# Mutations at a nanobody interface with a T9SS sorting domain protein

## The starting design

The starting design was a 118-residue nanobody set against the strands and adjoining loops of a T9SS type A sorting domain-containing protein from *Arachidicoccus ginsenosidivorans*.

Target sequence (possibly a single domain): MIQLKAISSIFSIKAYPNPAHDFVNLHLNGVSSPKGKVFIIDLSGKVIKTQVITATDTKIDMAGLATGVYLLKYADGVHDARFRIIKK

Starting nanobody: QVQLVESGGGLVQAGGSLRLSCAASRSTLSGYGIGWYRQAPGKQRELVADIITPGNIDYADSVKGRFTIARDNAKNTAYLQMNSLKPEDTAVYYCNAYSLRLDEGDLWGQGTQVTVSS

Structures and outcomes alike were computed, with nothing measured in the laboratory. Numbering is sequential along each chain, not an antibody scheme.

In the binder's CDR2 loop, Asp50 and Asp58 formed salt bridges with target Lys73, while Ile52 rested on target Ile41. In CDR3, Tyr98 and Asp106 engaged target Arg82, and Leu102 lay against target Arg84. Framework Tyr37 hydrogen-bonded to target Asp80 and Arg82. Each step was made from, and compared with, the best design so far.

## CDR3, CDR2 and the target's basic residues

In step 1, Y98D, R101Q and L102Q severely compromised predicted affinity. The variant could not be placed reliably. The mutations removed the ring lying on target Arg82 and the leucine on target Arg84, whereas Arg101 had only grazed the target. An acid near arginine may be a poor substitute for such packing.

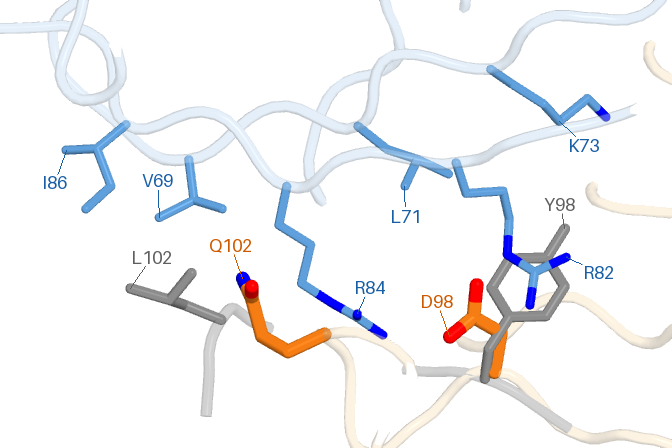
Y98D and L102Q overlaid on the earlier pose near target Arg82 and Arg84, with old side chains gray, new ones orange and target residues blue. Dashes in these pictures mark polar contacts in a single prediction; the text follows the consensus of the predictions, so the two can differ.

The step 2 variant, D58N with Y98E, was predicted to associate far less readily. It gave up a charge paired with target Lys73 and the ring on target Arg82, and no dependable pose emerged. Either loss could have been responsible.

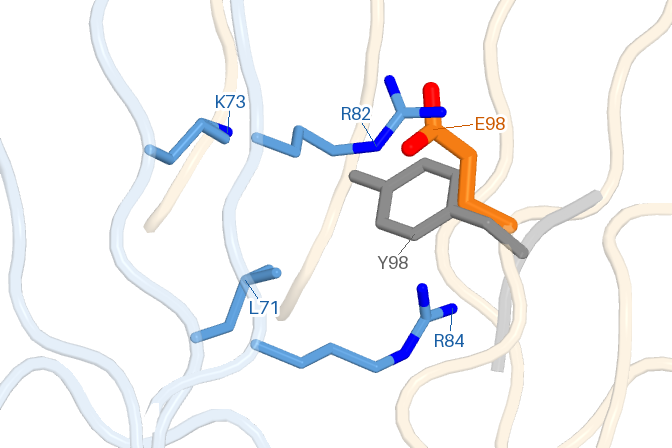
Y98E overlaid on the earlier pose near target Leu71, Arg82 and Arg84.

Step 3 set L100W against the starting design, and the predicted advantage went to the start. Leu100 had only brushed the target; tryptophan covered target Ile41, Asp42, Leu43, Gly45 and Leu71. However, binder Asn56 lost its hydrogen bond to target Lys73, suggesting that this version of the interface accommodated the ring at a cost.

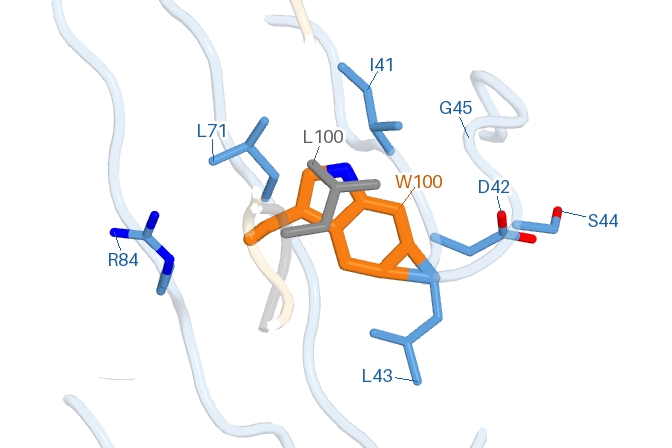
L100W beside target Ile41, Asp42, Leu43 and Leu71.

In step 4, I52L, Y98N and L100G were flagged as probably binding far more loosely. No reliable placement was found. The mutations reshaped the side chain on target Ile41, removed the ring on target Arg82 and introduced a glycine that may have made CDR3 too flexible.

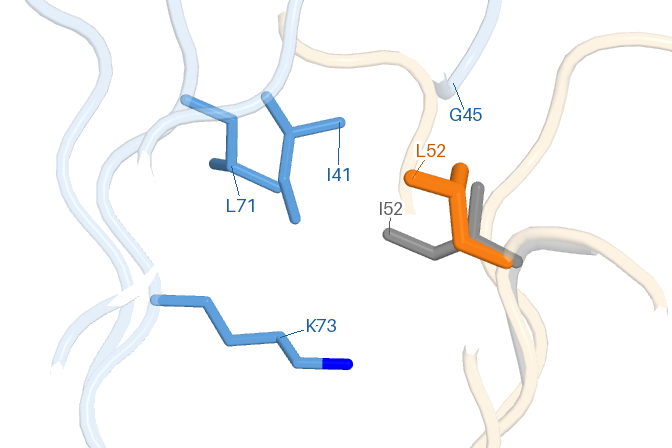
I52L overlaid on the earlier pose near target Ile41 and Gly45.

In step 5, D50N, T53Y and D106S sharply reduced predicted affinity. The acids paired with target Lys73 and Arg82 were both neutralized, and a bulky ring replaced the threonine beside target Gly45. Lost charge pairing is a plausible cause, although the pose was too uncertain to inspect.

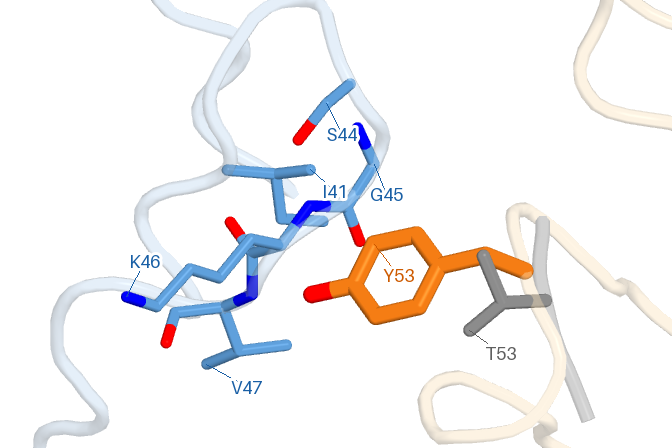
T53Y overlaid on the earlier pose near target Ser44, Gly45 and Lys46.

With T53G and L100K, the step 6 variant was expected to associate much less readily. It had no trustworthy pose. Glycine removed the side chain resting on target Gly45, and lysine probably suited neither the nonpolar target Leu43 and Leu71 nor the positive target Arg84.

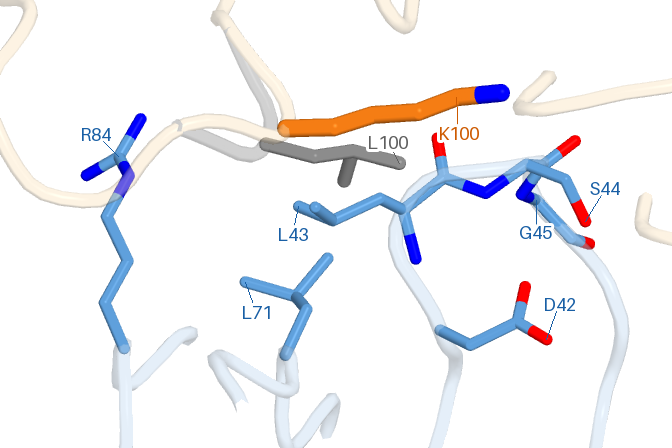
L100K overlaid on the earlier pose near target Leu43, Leu71 and Arg84.

## Around target Lys73

Step 7 compared N56W with the starting design, and predicted binding was a tie. Tryptophan spread over target Phe39, Ile41, Val47 and Lys73, but that lysine lost its hydrogen bond from binder Asn56 and its salt bridge with binder Asp58. The gains and losses may have cancelled, and the starting design remained the best so far.

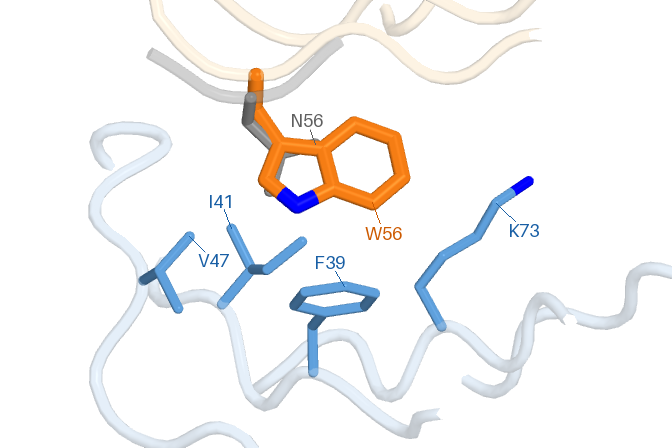
N56W beside target Phe39, Ile41, Val47 and Lys73.

In step 8, G33L with D58S was predicted to bind more tightly. In CDR1, where glycine had made no steady contact, Leu33 lay against target Lys73 and Arg82, whose long side chains offer nonpolar surface. Ser58 replaced a salt bridge to target Lys73 with a hydrogen bond, and binder Asp50 and Tyr98 gained packing on target Lys73 and Arg84, respectively. Neither mutation was tested alone, and both were carried forward.

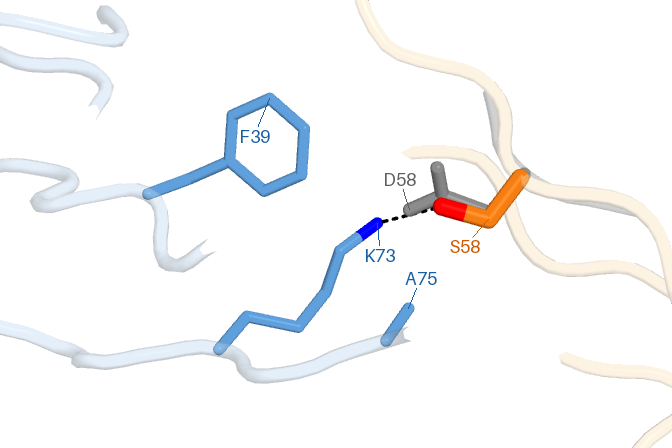
D58S beside target Phe39, Lys73 and Ala75.

## The surface around target Leu71

In step 9, L100W, now alongside Leu33 and Ser58, boosted predicted affinity. Leucine had touched target Leu43 and Leu71. Tryptophan reached target Ile41, Asp42, Gly45, Tyr70, Leu71 and Arg84, and hydrogen-bonded to the Asp42 backbone. Its own backbone bonded to target Arg84, which lost its contacts with binder Tyr98 and Ser99. The mutation was kept. Its contrast with step 3 suggests that the ring's value depended on the neighbouring interface.

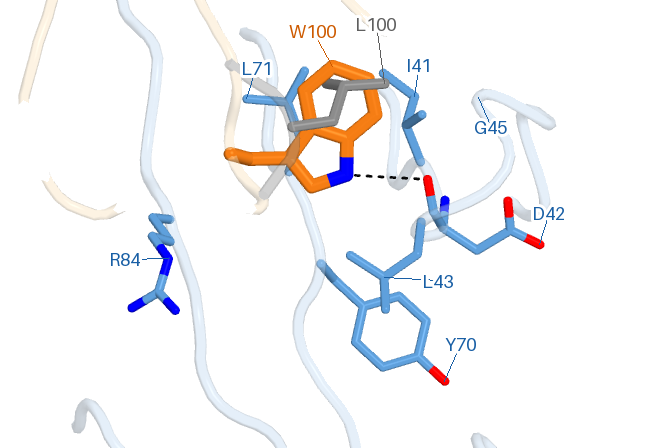
L100W beside target Asp42, Tyr70, Leu71 and Arg84.

The step 10 variant, N56Y with Y98I, was predicted to associate far less readily. Tyr56 added contacts with target Phe39 and Thr50, and Ile98 touched target Leu71 and Arg82. Elsewhere, the backbone bond to target Arg84 reverted from binder Trp100 to Ser99, and binder Ile52 left target Gly45. These rearrangements may have outweighed the new contacts.

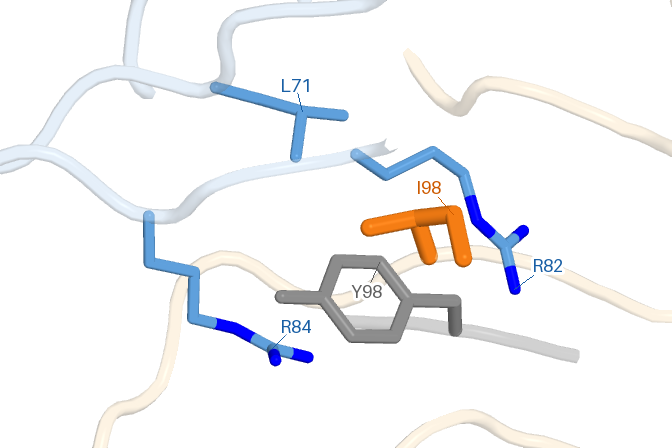
Y98I beside target Leu71, Arg82 and Arg84.

Step 11 introduced L33I, I52W and D106W, and the predicted advantage lay heavily with the best design so far. The variant found no convincing pose. Tryptophan may have crowded target Ile41, while target Arg82 lost its acidic partner and faced a differently branched residue at binder position 33.

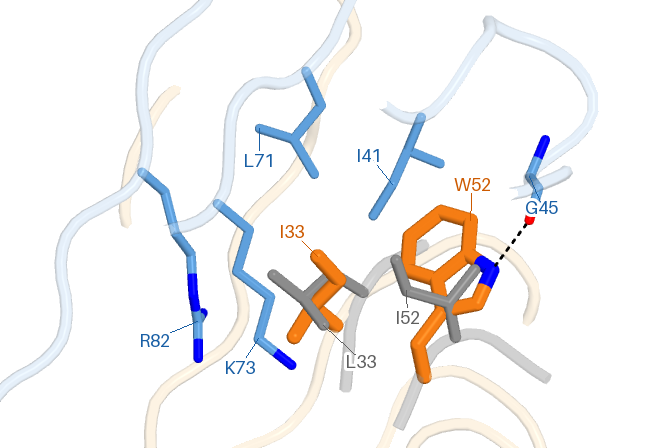
I52W and L33I with target Ile41, Lys73 and Arg82.

In step 12, L33K, Y98F and W100L were flagged as probably far looser in binding. No pose could be trusted. Lysine would have brought a positive charge beside target Lys73 and Arg82, while the other mutations removed the Tyr98 hydroxyl and the broad Trp100 ring.

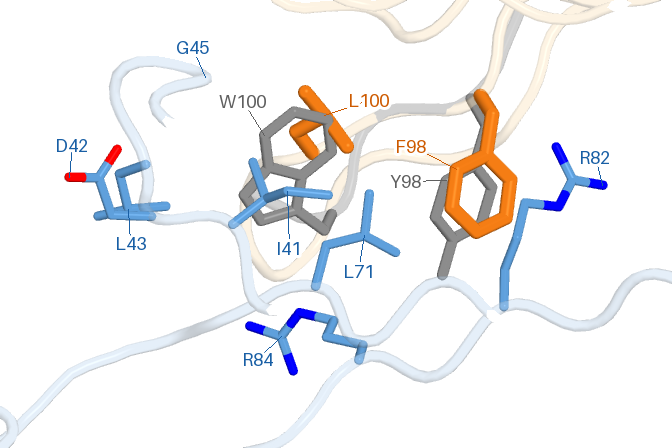
W100L and Y98F overlaid on the earlier pose near target Asp42, Leu71 and Arg82.

In step 13, L33M and W100L greatly weakened predicted affinity. Met33 touched target Leu71 instead of Lys73 and Arg82. Leu100 lay on target Leu43, Tyr70 and Leu71 but made neither of the hydrogen bonds seen with tryptophan. Nonpolar character alone was apparently insufficient at this pair of positions, and the step 9 design stood.

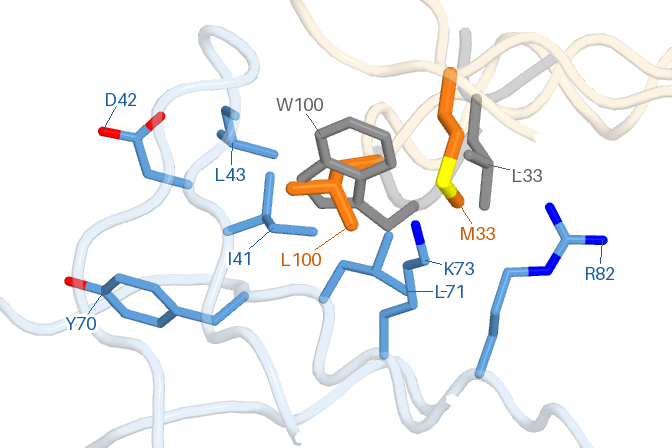
W100L and L33M beside target Leu43, Leu71, Lys73 and Arg82.

## Near target Gly45, Arg84 and the strand between them

With T53N, L102F and E104N, the step 14 variant was predicted to associate more readily. Two marginal contacts gave way to hydrogen bonds, from Asn53 to the target Gly45 backbone and from the Phe102 backbone to target Arg84. Binder Arg101 also gained a backbone bond to that arginine, while Trp100 left target Gly45. Position 104 made no steady contact before or after. All three mutations were kept, their separate contributions unresolved.

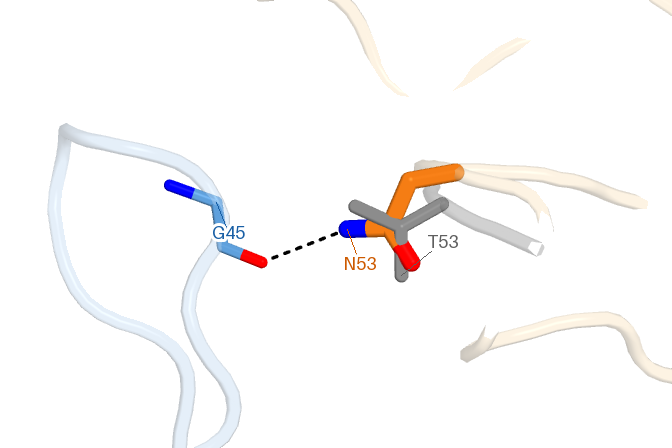
T53N beside target Gly45.

Step 15 set L33V and D50L against the best design so far, which held a large predicted advantage. The variant could not be positioned with confidence. Both mutations altered partners of target Lys73: valine has less reach than leucine, and leucine cannot replace a salt bridge.

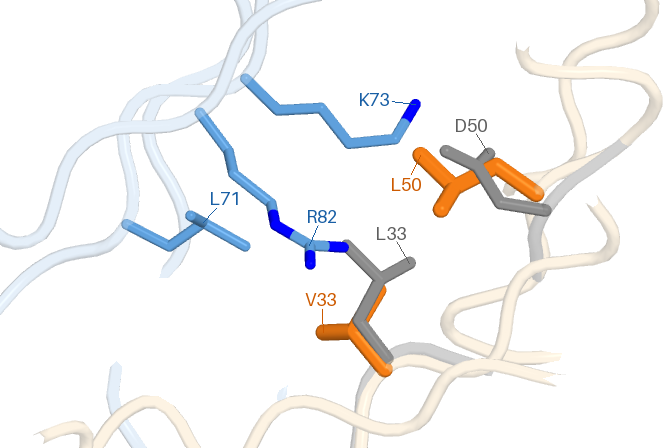
D50L and L33V overlaid on the earlier pose near target Leu71, Lys73 and Arg82.

In step 16, Y98F, W100L and F102L were predicted to loosen binding. Leu100 retained only target Leu43 and Leu71, and binder Asp103 lost a salt bridge with target Arg84. Phe98 and Leu102 both gained packing, which apparently did not compensate.

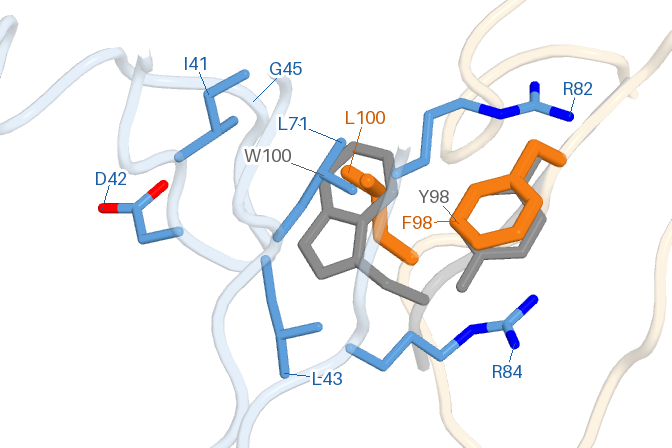
W100L and Y98F beside target Leu43, Leu71, Arg82 and Arg84.

In step 17, G55D, Y98F and F102L compromised predicted affinity. Position 55 still made no steady contact, Phe98 still lay on target Leu71 and Arg82, and Leu102 kept the backbone bond to target Arg84. The mutated residues' contacts thus did not explain the result, although binder Asn56 left target Val47 and binder Arg101 lost its bond to target Arg84.

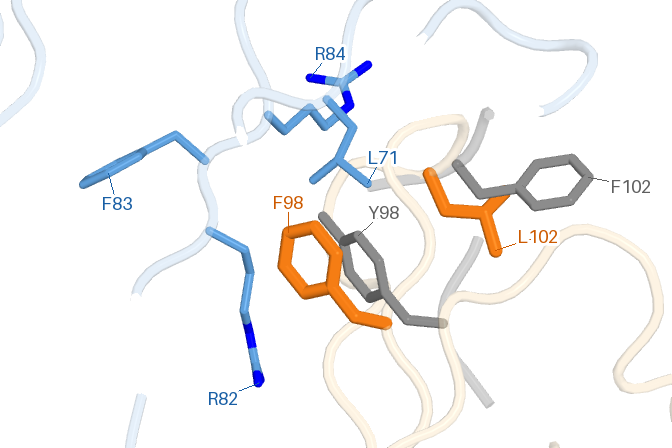
Y98F and F102L beside target Leu71, Arg82 and Arg84.

The step 18 variant, carrying I52R, N56Y and S58G, was expected to associate far less readily. The pose shifted: Arg52 touched target Gly45 but not Ile41, Tyr56 moved from target Val47 to Phe39 and Ile41, and Gly58 lost the hydrogen bond to target Lys73. A charged residue at position 52 may have been ill suited to this nonpolar patch.

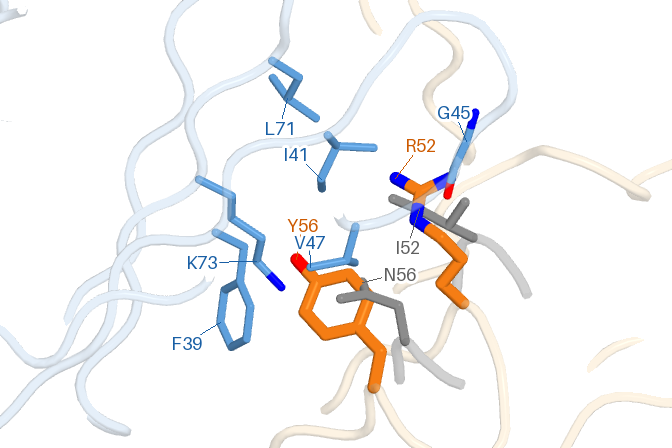
N56Y and I52R beside target Phe39, Ile41, Gly45 and Val47.

## The interface as a whole

The best design overall came from step 14 and carried G33L, T53N, D58S, L100W, L102F and E104N. It had a confidently modelled interface and was predicted to bind far better than the start.

Final nanobody: QVQLVESGGGLVQAGGSLRLSCAASRSTLSGYLIGWYRQAPGKQRELVADIINPGNISYADSVKGRFTIARDNAKNTAYLQMNSLKPEDTAVYYCNAYSWRFDNGDLWGQGTQVTVSS

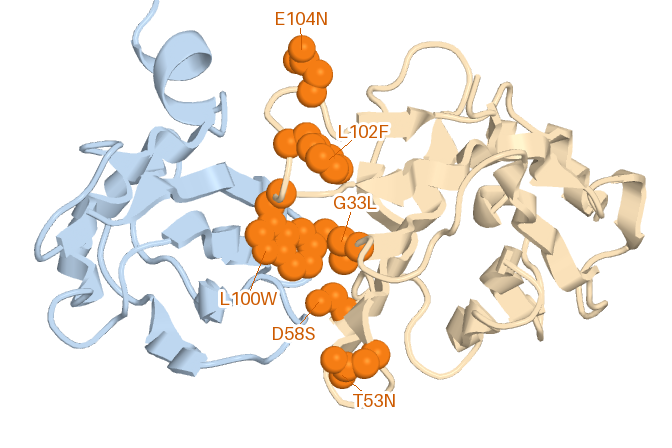
The final complex, with the target pale blue, the binder pale orange and side chains that differ from the start as orange spheres.

The predictions favored a binder that met the target's basic residues with both packing and polar partners. For target Lys73, these were binder Leu33, Asp50 and Ser58; for target Arg82, binder Tyr37, Asn96, Tyr98 and Asp106; and for target Arg84, binder Asp103 and the backbone of residues 100 to 102. On the surface around target Ile41, Gly45 and Leu71, they favored Ile52, a hydrogen-bonding Asn53 and a large Trp100 ring, the last only once Leu33 and Ser58 were present.

They disfavored variants that removed the acids at binder positions 50 or 106, replaced Tyr98, returned Trp100 to leucine, or placed a positive charge at 33, 52 or 100, although each of these changes came with other mutations. Added aromatic contact, as at position 56, brought no predicted gain when existing polar bonds were lost alongside it.